# Shaping a minibinder for an Activator of Hsp90 ATPase homologue domain

A loop tryptophan stands out at this site on the Activator of Hsp90 ATPase homologue 1/2-like C-terminal domain-containing protein, our target. The structures and binding outcomes here are all computed predictions, with no measurements behind them.

Target sequence: MTEGKHDLEIVRQVAAPPAKVWRAWSDPDILKLWWCPRPWTTEVRAHDLRTGGAFHTFMSGPDGGTSDNPGIFLEVVPLQRIVWTSMLVEGWRPADPWLPMTGIFLIEPEGQGTRYTARCLHRSDADRAKHEEMGFFDGWGTMIEQMEEVAKGLD

Starting binder, 87 residues: KKLSKEEKKAIKFFKKFAKLVKKKKMNKKTFKKLVKKYAGKNKEFLKYARRLFRVFELSGPDMNENDINSMGMAAIYMRRQYLKKLQ

Predicted structure:
Amino acid sequence: MTEGKHDLEIVRQVAAPPAKVWRAWSDPDILKLWWCPRPWTTEVRAHDLRTGGAFHTFMSGPDGGTSDNPGIFLEVVPLQRIVWTSMLVEGWRPADPWLPMTGIFLIEPEGQGTRYTARCLHRSDADRAKHEEMGFFDGWGTMIEQMEEVAKGLD
Amino acid sequence: KKLSKEEKKAIKFFKKFAKLVKKKKMNKKTFKKLVKKYAGKNKEFLKYARRLFRVFELSGPDMNENDINSMGMAAIYMRRQYLKKLQ
């Protein structure tokens, strides 16, 4: 897939096999452990992992800050790919999120581990710039490290 | 877990920043006044503060409560970078 003008992407080698990376995504009790940089925490309010299923997280910080993030899954290919968007909510209803984007997550075997891609598509350079300024690379890099830690601990 | 003096200062800065945004009083003038109060000559704090202001500028003036909370999450990422540079 060709990277677009308003895209941001991070690719990392994850020291866990695709099946464990998939479990870290597909089990909401595991997802909540890594989905935002600690010490922020995630409550998974909906995780209907299918096309059109709700993906709704609520994040809380130690200083009382919160972030409510409704959305839907657009494509789910087990062990390989997840696509979601903040621009639609359950029932295909349009949303007006603070950061309009589509997230694409790729899981590819690489050695004994996984080549993991997080790619965010934005409507405009202003939205892309906002995401980068808030720390896309450091934030997603941290979350990938947390995901790796959790996935490696799975039986 | 105990927060460092530097972390507490950055958190206080954000809370004052967010209050001005909620009151629709955040602009370049009020930002400079707030930065002068908190940053002094600390170049890394100034970088953190300017990044926060840039996110505000890119978000536009009509932020609702959830938008401001989401900006708070962004501030945490930027604060982590600031604190790492102090080590």

That tryptophan is the target's W98. The site also includes a helix bearing K130, E133 and M134, strand residues M59, T66 and S67, and loops carrying P37, W40 and D63. The binder meets it mainly through helices 3 and 4. Mutations always refer to the binder, and the starting design is the first lead.

## 1. R54F + N69H

This pair is predicted to impair binding. In the lead, R54 on helix 3 rests against target E133, while N69 on helix 4 hydrogen-bonds to target T66. The variant has no reliable placement, so we can only infer that rings suit these polar contacts less well.

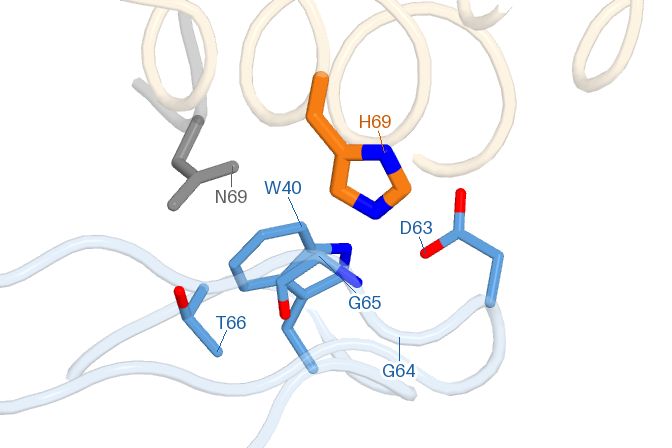
N69H, overlaid on the earlier pose near target G65 and T66, with the old side chain gray, the new one orange and target residues blue. Throughout, dashed lines are the polar contacts of just the one model drawn; the discussion ignores those that don't recur across predictions.

## 2. N69Y + Y77M

Here binding is predicted to be greatly impaired, and no dependable pose emerges. Y77 on helix 4 lies against target P37, M134 and G139 in the lead. Methionine removes its flat ring, while tyrosine at 69 may crowd target T66; either could be responsible.

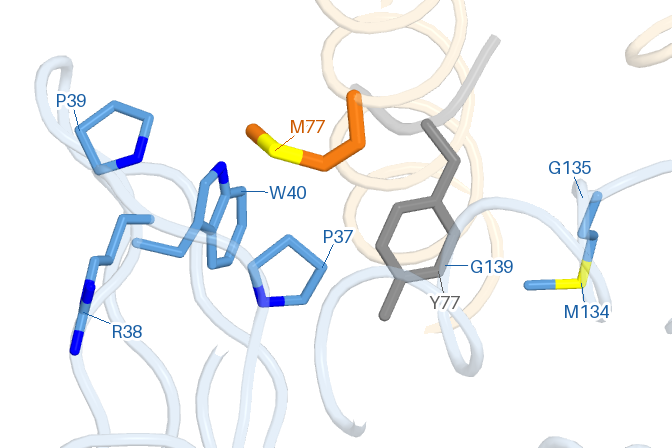
Y77M beside target P37, W40 and M134.

## 3. D67E + K84R

These helix 4 mutations are predicted to improve binding. E67 keeps the contact with target W98 and gains a salt bridge to target K130, plausibly because glutamate reaches farther than aspartate. Binder S59 moves its hydrogen bond from W98 to K130. Position 84 has no steady target contact before or after, so D67E is the likelier contributor, though untested alone. This variant becomes the current lead.

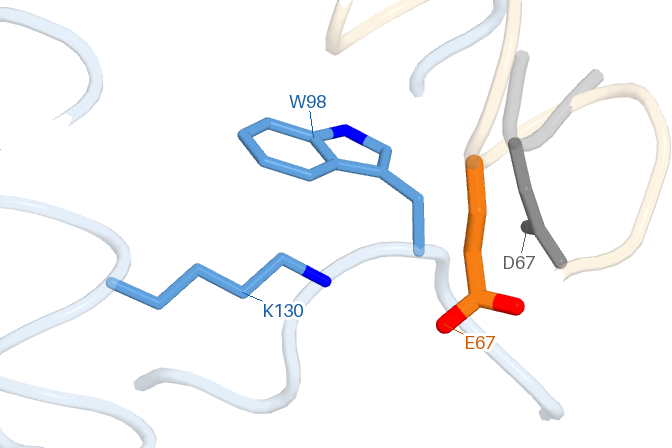
D67E with target W98 and K130.

## 4. M73F + Y77F

Predicted binding is essentially unchanged. On helix 4, F73 covers target W40, M59 and S67 just as methionine does, and F77 keeps target P37 but leaves G139. Binder E67 loses its salt bridge and S70 a hydrogen bond. Phenylalanine appears tolerable at both positions, but the lead stays.

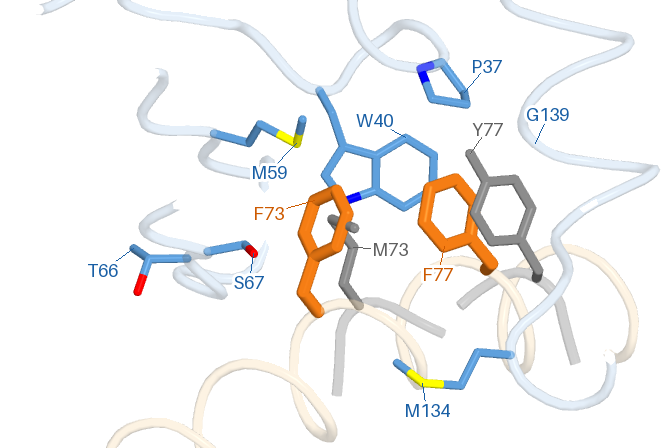
M73F + Y77F among target P37, W40, M59 and S67.

## 5. R51N + N64E

The combination is predicted to impair binding. R51 on helix 3 holds target E133 through packing, a salt bridge and a hydrogen bond to its backbone; the shorter, neutral asparagine only grazes it. E64, in a loop, gains contact with target W98, apparently too little to compensate, and binder L58 leaves target A126.

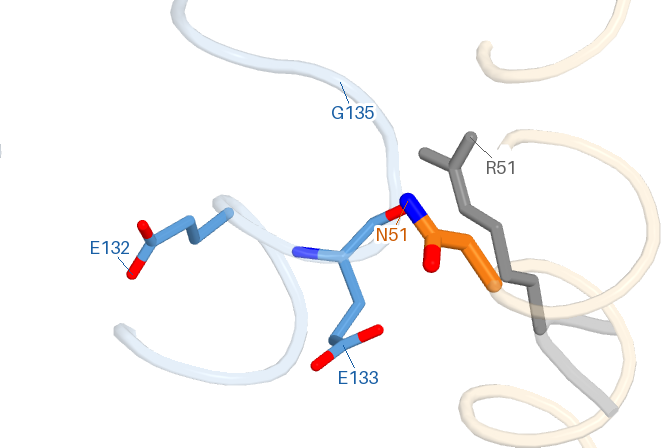
R51N near target E132 and E133.

## 6. R51E + R54Y

A large impairment of binding is predicted, with no trustworthy pose. Both arginines form salt bridges with target E133 in the current lead. The mutations remove those positive charges and put a negative one near the glutamate, making repulsion a reasonable suspect.

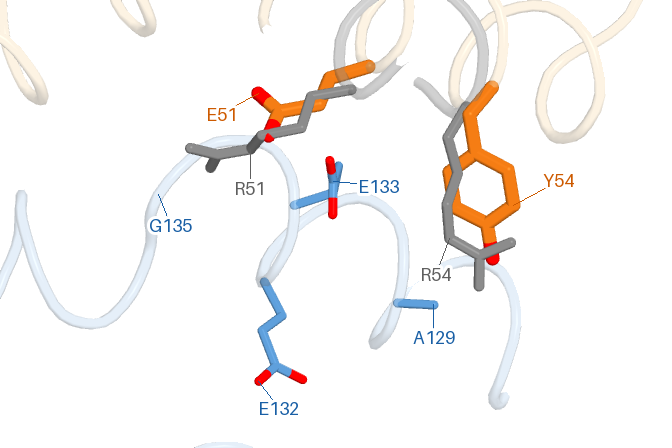
R51E + R54Y facing target E132 and E133.

## 7. S70K + R80N

This variant leaves predicted binding about level. On helix 4, K70 preserves serine's hydrogen bond to target S67 and its contact with W98, and adds a hydrogen bond to the target's own N69. N80 gives up only a faint touch on target R38 and P39, while binder V55 loses target K130. Position 70 seems to have room for a longer polar side chain, but the lead is retained.

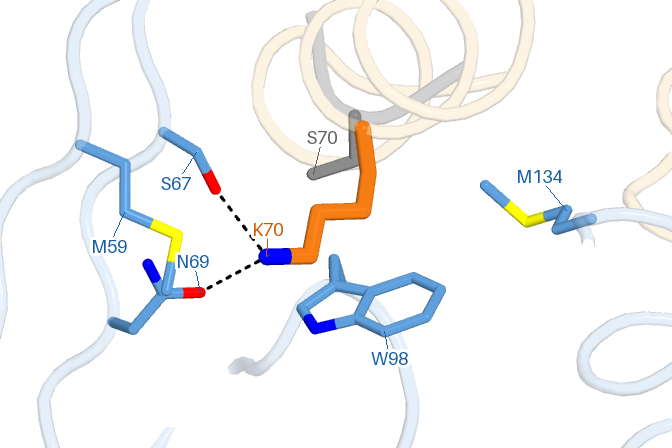
S70K with target S67, N69 and W98.

## 8. N69L + S70D

Together these are predicted to impair binding severely, and the binder's placement becomes uncertain. In the current lead, N69 lies against target T66, and S70 touches target S67 and W98. Branched leucine may fit poorly, or aspartate's charge may be unwelcome beside the tryptophan.

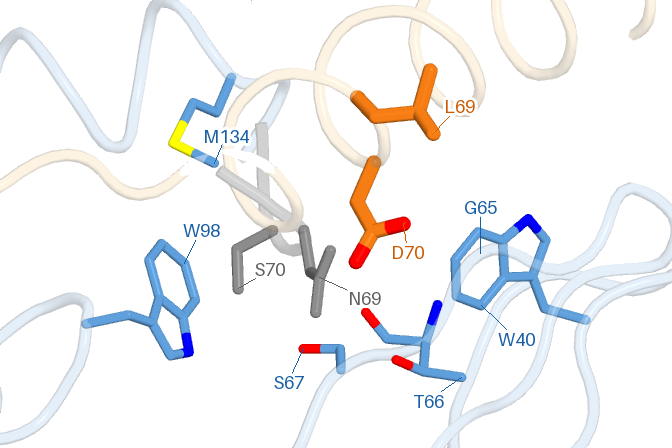
N69L + S70D overlaid on the earlier pose near target T66, S67 and W98.

## 9. S59L + M73L

Binding is predicted to be strongly impaired. Leucine cannot make the hydrogen bond from S59, on helix 3, to target K130. At 73, it may cover target W40 and M59 less well than methionine or phenylalanine. Without a credible pose, both explanations remain tentative.

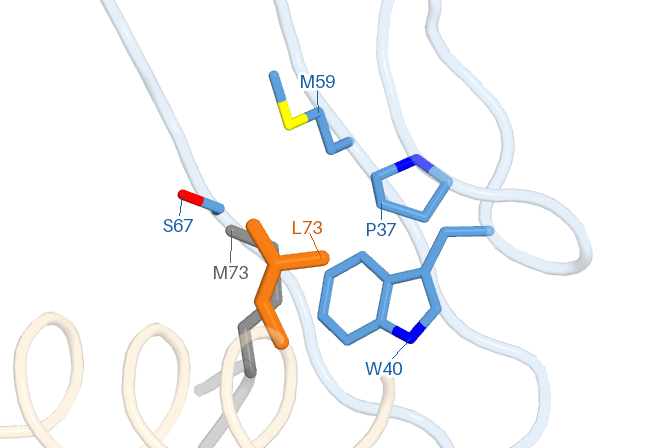
M73L beside target W40, M59 and S67.

## 10. R51Y + N69L

The prediction is for greatly impaired binding, with no settled pose. Tyrosine cannot reproduce R51's salt bridge to target E133, and leucine replaces the asparagine facing target T66. Both positions have featured in earlier setbacks, so neither can be singled out.

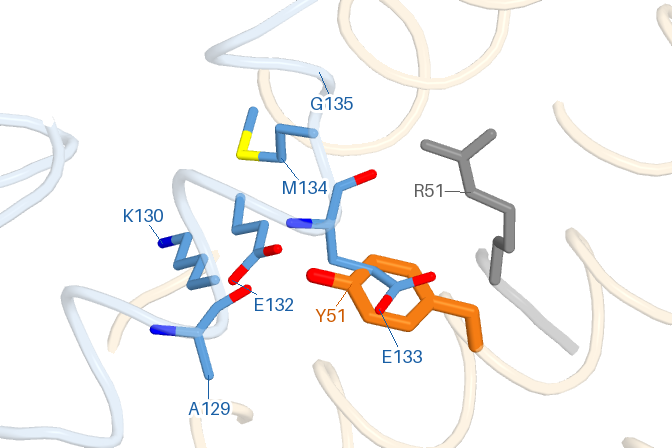
R51Y overlaid on the earlier pose near target E132 and E133.

## 11. V55M + N69D

These mutations are predicted to impair binding sharply. In the lead, V55 on helix 3 nestles against target K130, E133 and M134, where methionine may be too long. Aspartate at 69 keeps asparagine's size but brings charge toward target T66. The model offers no reliable pose to distinguish these possibilities.

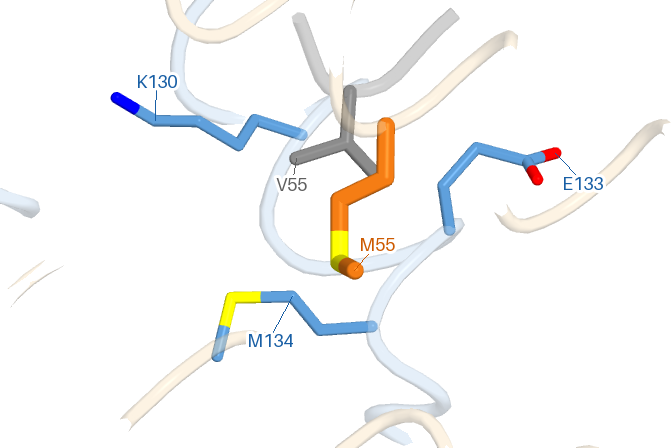
V55M against target K130, E133 and M134.

## 12. R51Y + V55E

Predicted binding is heavily impaired, and the complex has no convincing arrangement. The positive charge at 51 disappears, while a carboxylate replaces the nonpolar valine beside target E133 and M134. As in variant 6, the binder turns more negative opposite an acidic residue, a likely source of trouble.

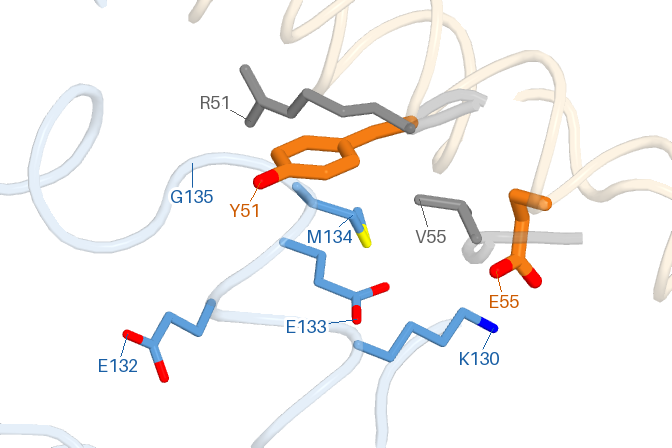
R51Y + V55E near target K130, E133 and M134.

## 13. L58I + N69Q

Both swaps are conservative, and the pair is predicted to impair binding. I58 on helix 3 retains leucine's contacts with target A126, A129 and K130. Q69 still touches target T66 and adds a hydrogen bond to its backbone, while binder V55 loses K130. These contacts do not clearly explain the decline.

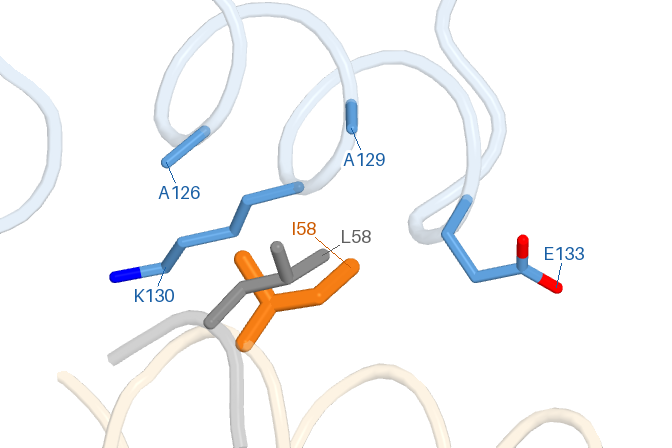
L58I against target A126, A129 and K130.

## 14. N69L + M71R

This pairing is predicted to impair binding greatly, leaving no dependable pose. M71 on helix 4 only brushes target M134 in the lead, and arginine would bring positive charge near target K130. However, N69L now appears with different partners in several poor variants, which casts suspicion on leucine facing target T66.

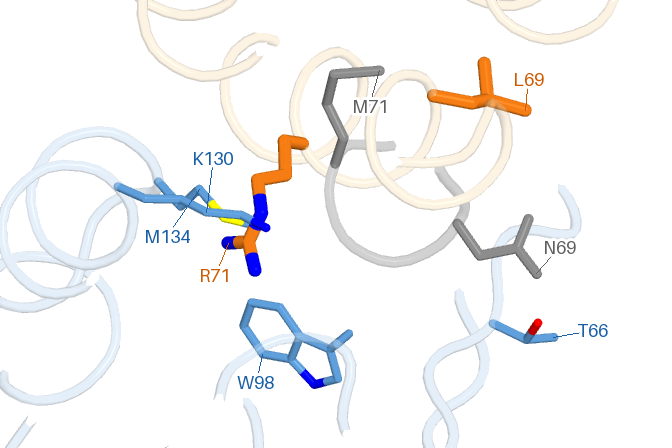
N69L + M71R overlaid on the earlier pose near target T66, K130 and M134.

## 15. N69A + I76Y

The two mutations are predicted to improve binding greatly. On helix 4, I76 touches only target W40, whereas Y76 spreads across P39, W40, P62 and D63; aromatic rings stack well against prolines and tryptophan. Binder Y77 leaves target G139 but gains W40 and a hydrogen bond to the backbone of P37.

A69 makes only glancing contact with target T66. Its small size and preference for helices may help the binder settle, although the mutations' contributions cannot be separated. This variant becomes the current lead.

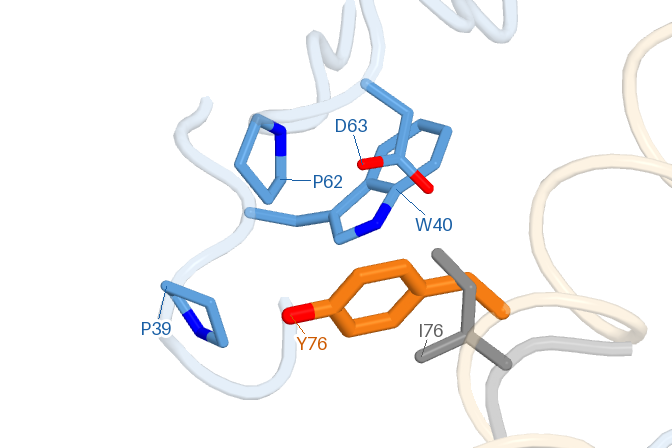
I76Y among target P39, W40, P62 and D63.

## 16. S59D + Y77I

Binding is predicted to be greatly impaired. D59 trades serine's hydrogen bond and packing with target K130 for a salt bridge. I77 touches target G135 but abandons P37 and W40. Binder R54 and L58 also lose packing on the target helix, despite new contacts elsewhere. Losing the ring is a plausible cause, consistent with variants 2 and 4, though D59 may contribute. The lead stands.

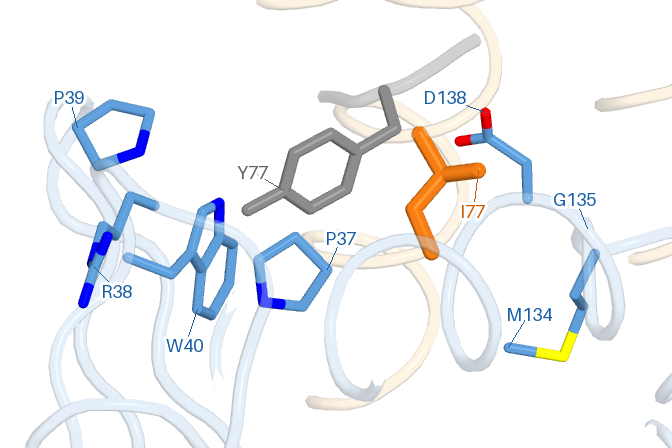
Y77I near target P37, W40 and G135.

## What this target wants from a binder

The best design is variant 15, carrying D67E + N69A + I76Y + K84R. It has a confidently modelled interface and is predicted to bind much better than the start.

Final sequence: KKLSKEEKKAIKFFKKFAKLVKKKKMNKKTFKKLVKKYAGKNKEFLKYARRLFRVFELSGPDMNENEIASMGMAAYYMRRQYLRKLQ

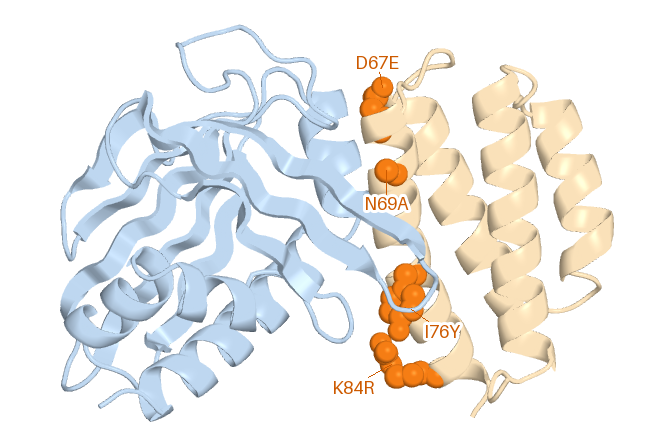
The final complex, with the target pale blue, the binder pale orange and side chains that differ from the start as orange spheres.

On helix 3, the predictions favor arginines at 51 and 54 facing target E133, with nonpolar V55 and L58 against the target helix. Target K130 is served by serine at binder position 59 and glutamate at 67, which also lies against target W98.

On helix 4, they favor aromatic rings at 76 and 77 for the target's prolines and W40, methionine or phenylalanine at 73, alanine at 69, and serine or lysine at 70. Binder A74 against target M134, R79 paired with D63 and Q81 bonded to D138 support this face.

The predictions argue against removing the charge at 51, placing acids opposite target E133, putting bulky or charged residues at 69, replacing serine at 59, or losing the ring at 77. Because every variant carries paired mutations, these preferences remain inferences about individual positions.